Let's begin with the target, an XRE family transcriptional regulator, possibly just one domain of it. Proteins in this family typically bind DNA through a helix-turn-helix fold.

Target sequence: MAEVRVKLLEVMAKKRIRYVRDLAKMTNLSPTVLYDLVNDKKRSIRLDTIARLCEALDCEIEELIEIKKDNKV

The binder is a nanobody, a single antibody domain that usually grips its target with three loops, CDR1, CDR2 and CDR3.

Starting design: QVQLQESGGGLVQAGGSLRLSCAASGSTDIPHYSGWYRQAPGKEREFVAAIYRGGSIYYADSVKGRFTISRDNAKNTVYLQMNSLKPEDTAVYYCAVFYLNLGGAFYWGQGTQVTVSS

Residues are numbered straight along each chain as shown, not by an antibody scheme. Nothing here has been tested at the bench: the structures are computed, and every effect on binding is a model's prediction.

How does the starting design sit? It leans on a largely helical face of the target. The target's Leu9 is at the centre, touched by the binder's Tyr33 from CDR1, Tyr52 from CDR2, and Phe98 and Phe106 from CDR3. Tyr52 also hydrogen-bonds to the target's Glu10. Further along CDR3, the backbones of Gly104 and Phe106 pair with those of the target's Val20 and Arg18. Basic target residues, including Arg5, Arg16, Arg18 and Lys68, ring the site. This design is our first baseline.

## Round 1

The substitutions are Y52H in CDR2 and L100I in CDR3. With both in place, predicted binding falls. In the baseline, Tyr52 lies against the target's Leu9 and Asp40 and hydrogen-bonds to Glu10. His52 only grazes Leu9 and Glu10. Ile100 does gain contact with Tyr35, Val38 and Asn39, but that doesn't rescue the pair. A plausible reason is that the smaller, more polar histidine ring covers Leu9 less well. The baseline is still the starting design.

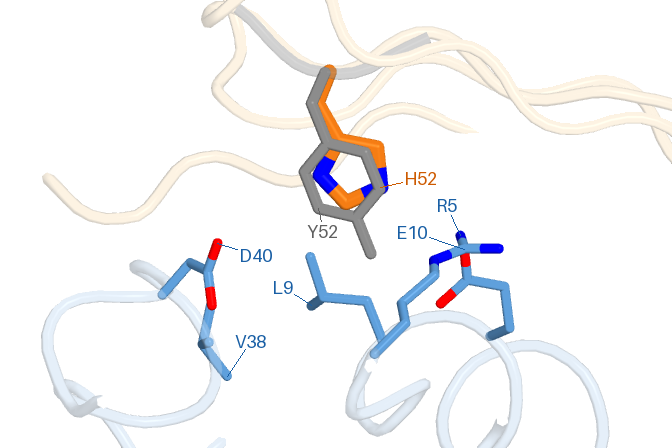
Y52H in close-up, with the old side chain gray, the new one orange and the target's Arg5, Leu9, Glu10, Val38 and Asp40 blue. The close-ups each come from a single predicted structure, whose polar contacts are dashed; the text goes by what most predictions agree on, which may be fewer bonds.

## Round 2

Now Y33F, in CDR1. On the matter of this substitution, binding improves, according to the model. Tyr33 rests on the target's Leu9 and Glu10, and Phe33 does exactly the same, without the hydroxyl. Perhaps the less polar ring is simply more at ease beside Leu9. Nearby, the binder's Tyr37 gains a hydrogen bond to the backbone of Glu10, and Arg45 now lies along Arg16. Y33F is carried forward, and the design containing it is the new baseline.

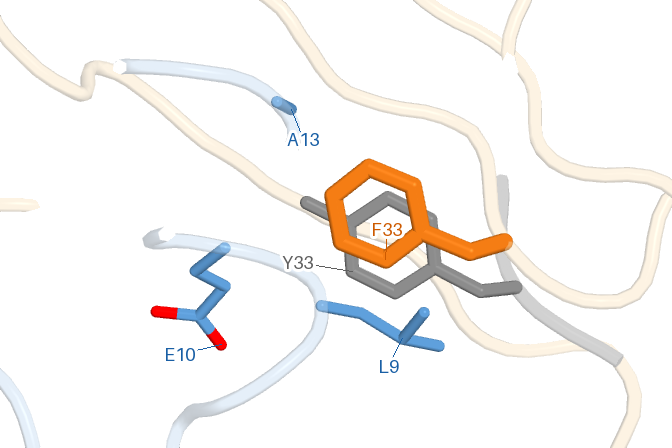
Y33F beside the target's Leu9, Glu10 and Ala13.

## Round 3

Two CDR3 substitutions, F98S and G103R. Curator note: with these in place, the binder plausibly binds the target far worse. Phe98 sits against the target's Leu9 and Val20; Ser98 just brushes Leu9. Gly103 gives up its backbone hydrogen bond to Tyr35, and Arg103 makes only slight contact there. The backbone pairing between Gly104 and Val20 goes too. Serine is small and polar, so it probably can't replace phenylalanine against two greasy residues, though the pair doesn't tell us how the blame divides. The baseline stays put.

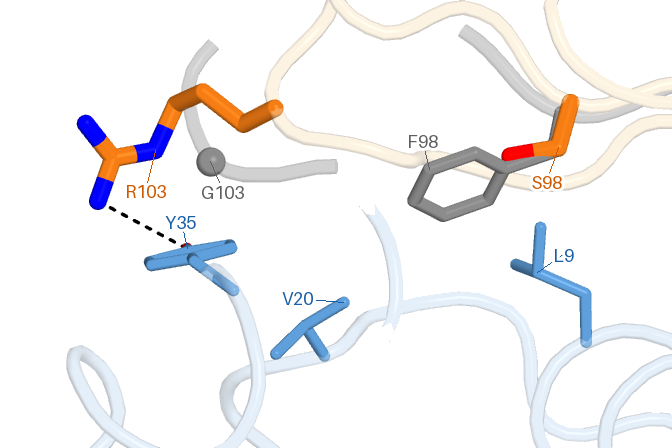
F98S and G103R near the target's Leu9, Val20 and Tyr35.

## Round 4

A single substitution, Y107A, late in CDR3. With it in place, predicted binding stays level. In the baseline, Tyr107 has only glancing contact with the target's Arg18, and Ala107 has much the same. The likely lesson is that a large side chain contributes little where it has little to touch. The baseline is unchanged.

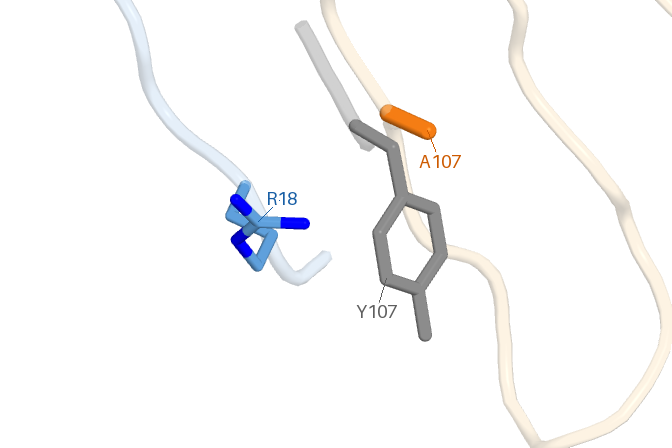
Y107A beside the target's Arg18.

## Round 5

Next is L102D, also in CDR3. On the matter of this substitution, binding is essentially unaffected in the model. Leu102 lightly touches the target's Arg21. One might hope that an acid would attract that arginine, but Asp102 settles into no lasting contact. With so little lost and nothing gained, a level result makes sense. We keep the same baseline.

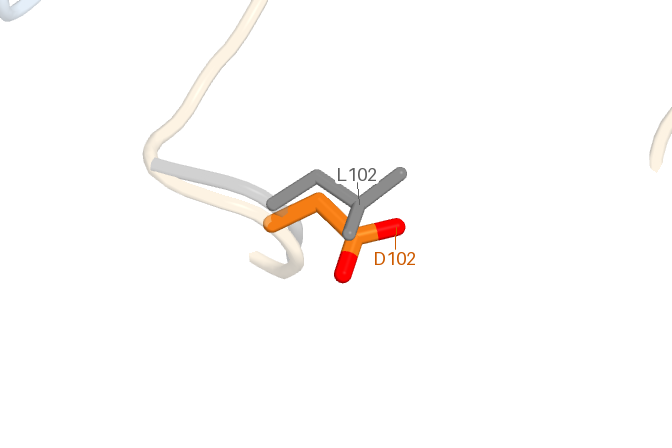
L102D, with no target residue close enough to be drawn.

## Round 6

We return to position 52 with Y52F, paired with G103I. Curator note: with both in place, the binder plausibly binds the target about the same. Phe52 loses tyrosine's hydrogen bond to Glu10 but still rests on Leu9, and touches Asp40 as well. Ile103 gives up the backbone bond to Tyr35 and leans on Tyr19 instead, while the backbone of Asn101 picks up a bond to Tyr35. The aromatic ring at 52 may matter more than its hydroxyl, though the second substitution could be masking a cost. The baseline doesn't move.

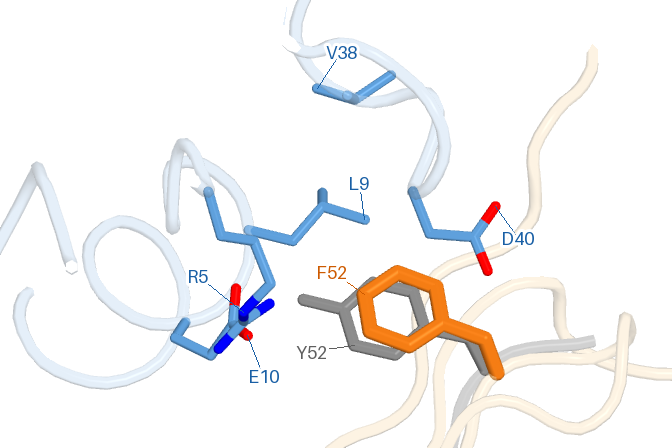
Y52F among the target's Arg5, Leu9, Glu10, Val38 and Asp40.

## Round 7

Two charged residues go into CDR2: Y52E and Y58K. With them in place, predicted binding falls a long way. Glu52 forms a salt bridge with the target's Arg5, and Lys58 forms one with Glu66. But Glu52 gives up Tyr52's packing on Leu9 and its hydrogen bond to Glu10, while Lys58 sits close to Arg5, positive beside positive. The new salt bridges apparently don't repay what the two tyrosines provided. The baseline holds.

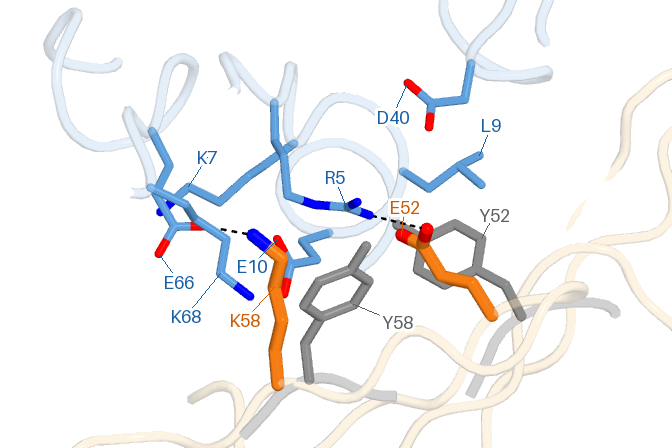
Y52E and Y58K with the target's Arg5, Lys7, Leu9, Glu10, Asp40, Glu66 and Lys68.

## Round 8

Back to CDR3, for F106R and Y107P. On the matter of this pair, binding suffers badly, the model predicts. Phe106 normally nestles against Leu9, Met12, Ala13 and Arg18, with its backbone bonded to Arg18. For the new version, the model can't settle on a reliable placement, so there are no new contacts to interpret. A reasonable guess is that a charged arginine suits this greasy patch poorly, and that Arg18 adds repulsion. The baseline remains.

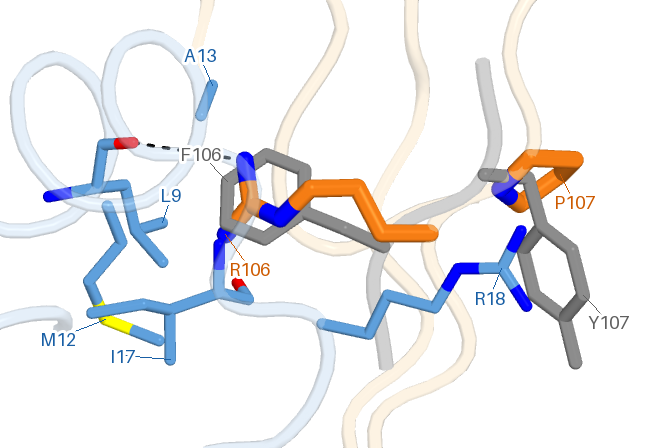
F106R and Y107P near the target's Leu9, Met12, Ala13, Ile17 and Arg18.

## Round 9

Here we have Y52K and A105Y. Curator note: with both in place, the binder plausibly binds the target worse. Lys52 finds a salt bridge with the target's Asp40, but loses the contact with Leu9 and the bond to Glu10. Tyr105 rests on Tyr19, just as Ala105 does. A flexible, charged lysine is probably a poor stand-in for an aromatic ring over Leu9. No change to the baseline.

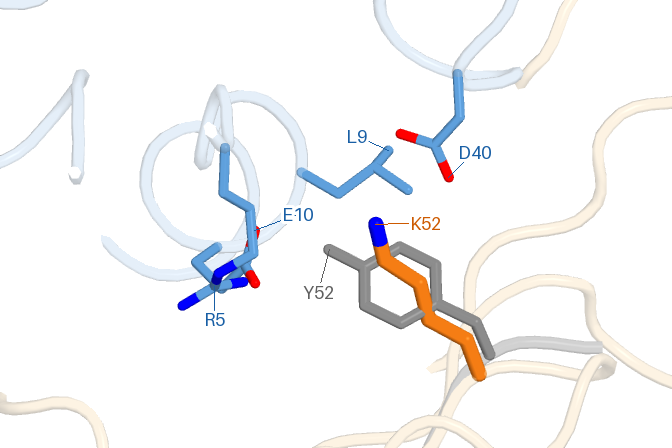
Y52K beside the target's Arg5, Leu9, Glu10 and Asp40.

## Round 10

Two phenylalanines are replaced, by F33M and F106L. With these in place, predicted binding drops sharply. Met33 keeps Leu9 but loses Glu10. Leu106 keeps Met12, Ala13, Arg18 and its backbone bonds, but no longer reaches Leu9. The binder's Trp108 also comes away from Ala13. Both newcomers are greasy, so hydrophobicity alone seems not to be enough; the flat aromatic rings may be what is missed. Which loss costs more, we can't say. The baseline stands.

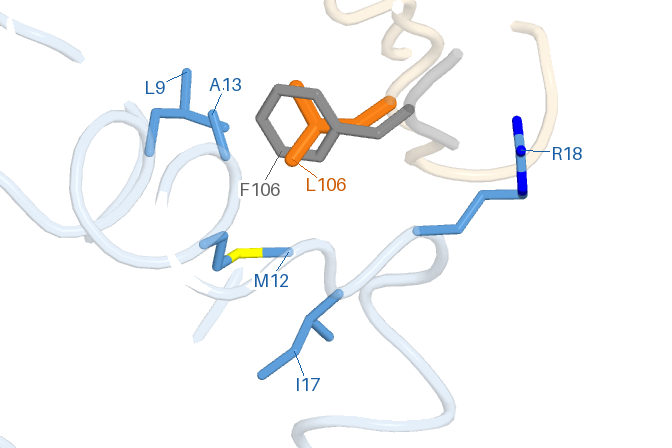
F106L against the target's Leu9, Met12, Ala13, Ile17 and Arg18.

## Round 11

One substitution in CDR2, Y58W. On the matter of this change, binding suffers heavily in the prediction. That's a puzzle, because Tyr58 packs on the target's Arg5, and Trp58 packs on Arg5 and Lys68 besides. The listed contacts don't explain the drop. Tryptophan's greater bulk may carry a cost that they don't show. The baseline is as before.

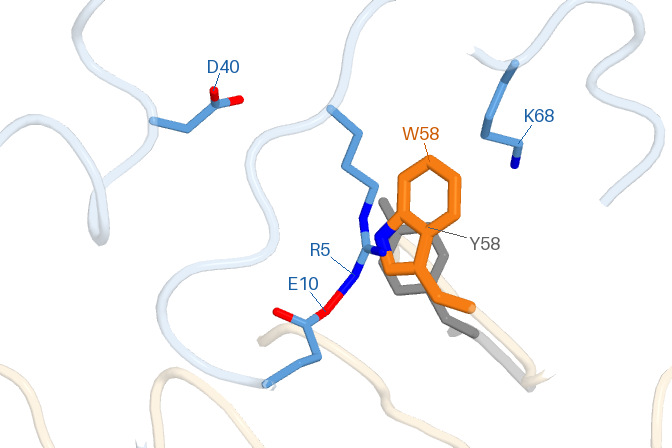
Y58W beside the target's Arg5, Glu10, Asp40 and Lys68.

## Round 12

We try S56T in CDR2 with F98M in CDR3. Curator note: with both in place, the binder plausibly binds the target worse. Thr56 loses Ser56's hydrogen bond to Asp40. Met98 keeps Leu9 but drops Val20. Tyr58 gains a hydrogen bond to Arg5, which evidently isn't enough. Methionine is greasy but not aromatic, so it may cover this spot less fully than phenylalanine; the lost serine bond could also contribute. We stay with the baseline.

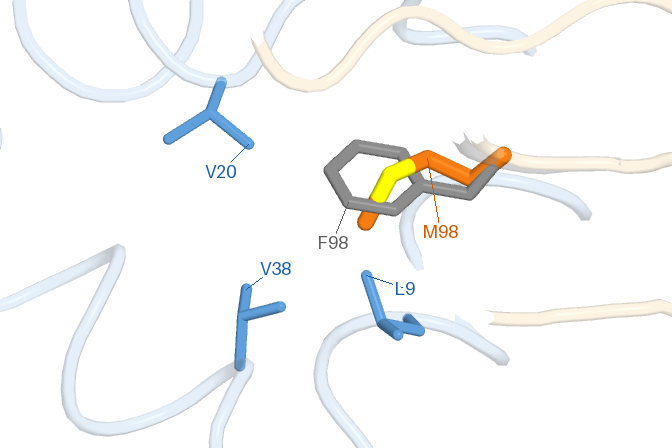
F98M near the target's Leu9, Val20 and Val38.

## Round 13

Position 98 again: F98H, joined by G103P. With this pair in place, predicted binding falls steeply. His98 still touches Leu9 but not Val20. Pro103 packs on Tyr19 and Arg21, yet the backbone bond from residue 103 to Tyr35 disappears. Histidine is aromatic but more polar than phenylalanine, which probably suits Val20 less. Proline may add its own cost, and the pair can't separate them. Same baseline.

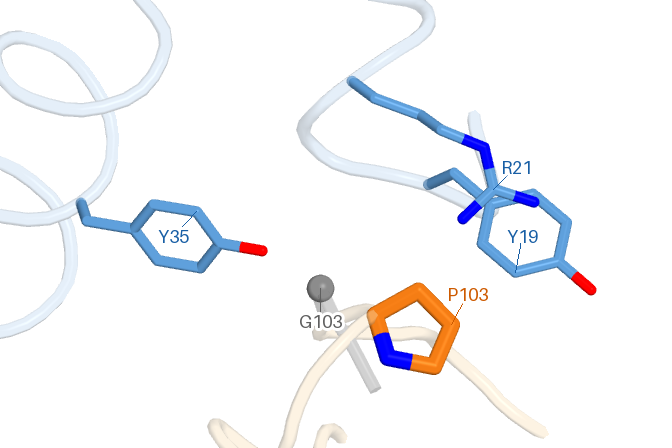
G103P near the target's Tyr19, Arg21 and Tyr35.

## Round 14

The substitutions are H32F in CDR1 and A105R in CDR3. On the matter of this pair, binding improves, by the model's reckoning. His32 barely meets Leu9 and Val38, whereas Phe32 sits firmly against both. Arg105 lies along Arg18 and Tyr19 and hydrogen-bonds to Tyr19, despite the like charge of Arg18. One backbone hydrogen bond from Phe106 to Arg18 is lost. The added greasy and polar contacts plausibly outweigh that, but we can't divide the credit. Both substitutions join Y33F in the new baseline.

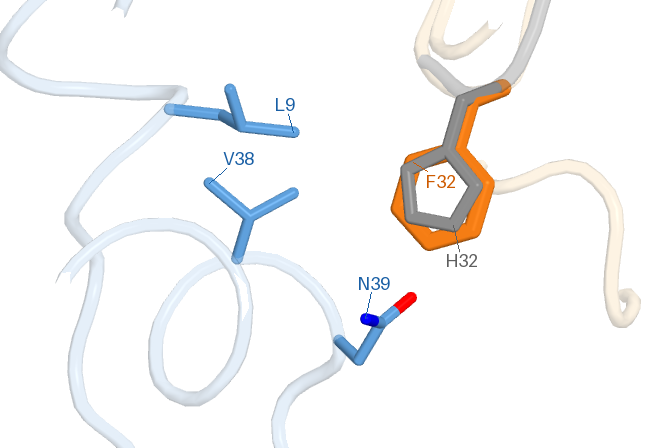
H32F beside the target's Leu9, Val38 and Asn39.

## Round 15

Now F98N and R105P, both in CDR3. Curator note: with these in place, the binder plausibly binds the target far worse. Asn98 only skims Leu9 and Arg18, and Val20 is left uncovered by this side chain. Pro105 still touches Arg18 and Tyr19 but loses the hydrogen bond to Tyr19. The backbone bonds from Gly103 to Tyr35 and between Gly104 and Val20 vanish as well. A small polar side chain at 98 is a likely contributor. The baseline survives intact.

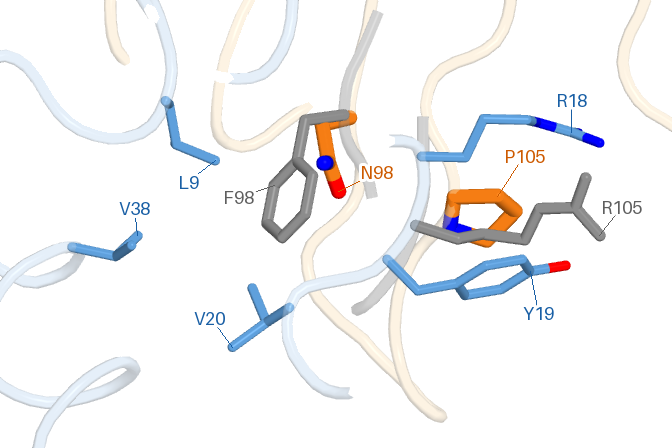
F98N and R105P with the target's Leu9, Arg18, Tyr19, Val20 and Val38.

## Round 16

F33Y and R105A return two positions to their starting residues. With both in place, predicted binding falls. Tyr33 touches Leu9 and Glu10 just as Phe33 does. Ala105 keeps Tyr19 but loses the contact with Arg18 and the hydrogen bond to Tyr19. The shorter side chain's lost contacts are a plausible cause, and the returning hydroxyl at 33 may add to it. Phe33 and Arg105 therefore stay in the baseline.

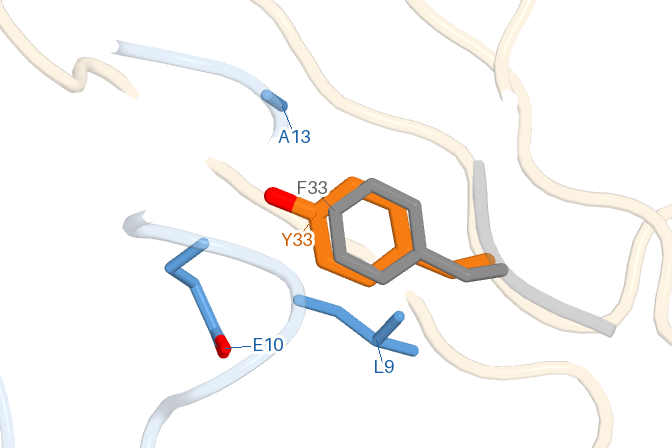
F33Y beside the target's Leu9, Glu10 and Ala13.

## Round 17

A lone substitution, F98V. On the matter of this change, binding suffers greatly, the model says. Phe98 covers Leu9 and Val20. With Val98, the model offers no trustworthy pose, so we have no contacts to compare. Valine is greasy but much smaller, and likely leaves part of that surface bare. The baseline carries on.

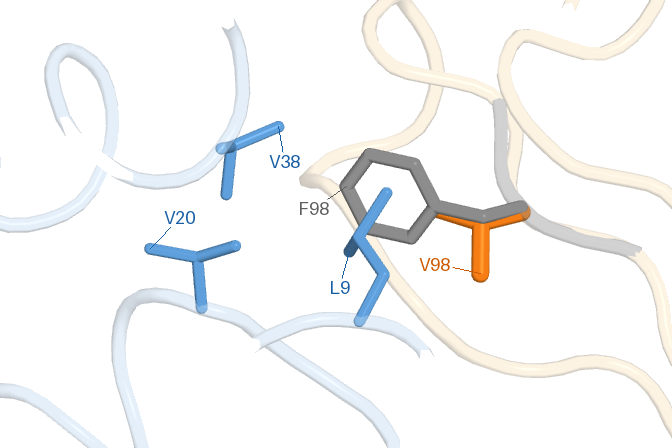
F98V laid onto the earlier design's pose, near the target's Leu9, Val20 and Val38.

## Round 18

Two CDR3 substitutions, L100R and G104Y. Curator note: with both in place, the binder plausibly binds the target better. Leu100 rests on Tyr35; Arg100 hydrogen-bonds to Asn39 instead. Tyr104 keeps the backbone pairing with Val20 while its side chain adds contact with Val20, Tyr35 and Val38, plus a hydrogen bond to Asn39. Phe32 loses Val38, and Gly103 loses its bond to Tyr35. The large aromatic side chain, where glycine had none, plausibly brings much of the gain, but Arg100 arrives with it. Both are carried forward.

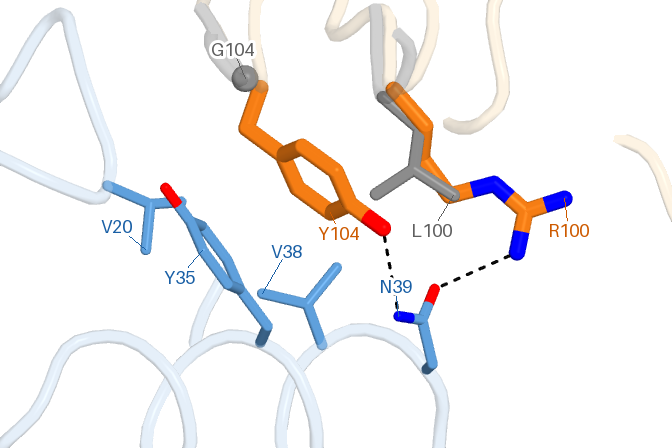
L100R and G104Y beside the target's Val20, Tyr35, Val38 and Asn39.

## The design we end with

The last baseline is the overall best. It carries H32F, Y33F, L100R, G104Y and A105R, and is predicted to bind far better than the starting design.

Final design: QVQLQESGGGLVQAGGSLRLSCAASGSTDIPFFSGWYRQAPGKEREFVAAIYRGGSIYYADSVKGRFTISRDNAKNTVYLQMNSLKPEDTAVYYCAVFYRNLGYRFYWGQGTQVTVSS

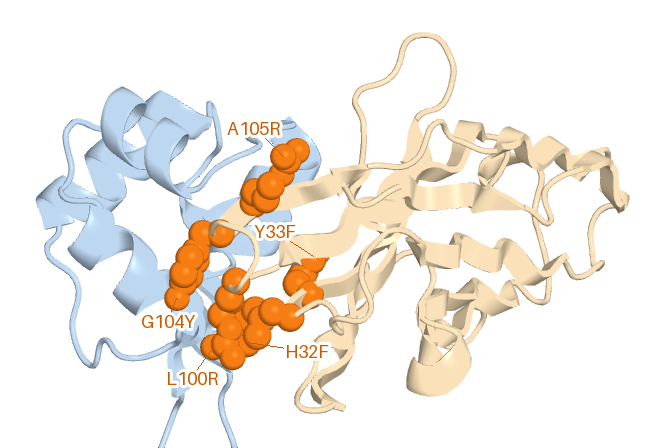
The whole final complex, with the target pale blue, the binder pale orange and the side chains that differ from the start shown as orange spheres.

## What this target wants from a binder

The predictions favor an aromatic cluster over the target's Leu9. Position 98 gives the clearest message: keep phenylalanine. Valine alone is predicted to be far worse, and serine, asparagine, histidine and methionine all lose in company with other changes. Phenylalanine also looks best at 106, where arginine and leucine fare badly, again in pairs. At 33, phenylalanine beats tyrosine when tested alone.

At 52, keep an aromatic ring that rests on Leu9. Tyrosine serves, and phenylalanine appears tolerable; histidine, lysine and glutamate all sit in losing pairs. At 58, keep tyrosine, since tryptophan alone is predicted to be much worse.

Around the cluster, the model favors phenylalanine at 32 with arginine at 105, and arginine at 100 with tyrosine at 104. Each pair came in together, so the shares are unknown. Arginine at 105 shows that a positive charge can be tolerated near Arg18 when it has Tyr19 to bond with.

What to avoid? Small, polar or charged side chains over Leu9 and Val20, and salt bridges bought by giving up aromatic packing. Be wary of proline at 103 and 105, though neither was tested alone. Positions 102 and 107 matter little: L102D and Y107A each leave predicted binding about level, so they offer room for changes made for other reasons.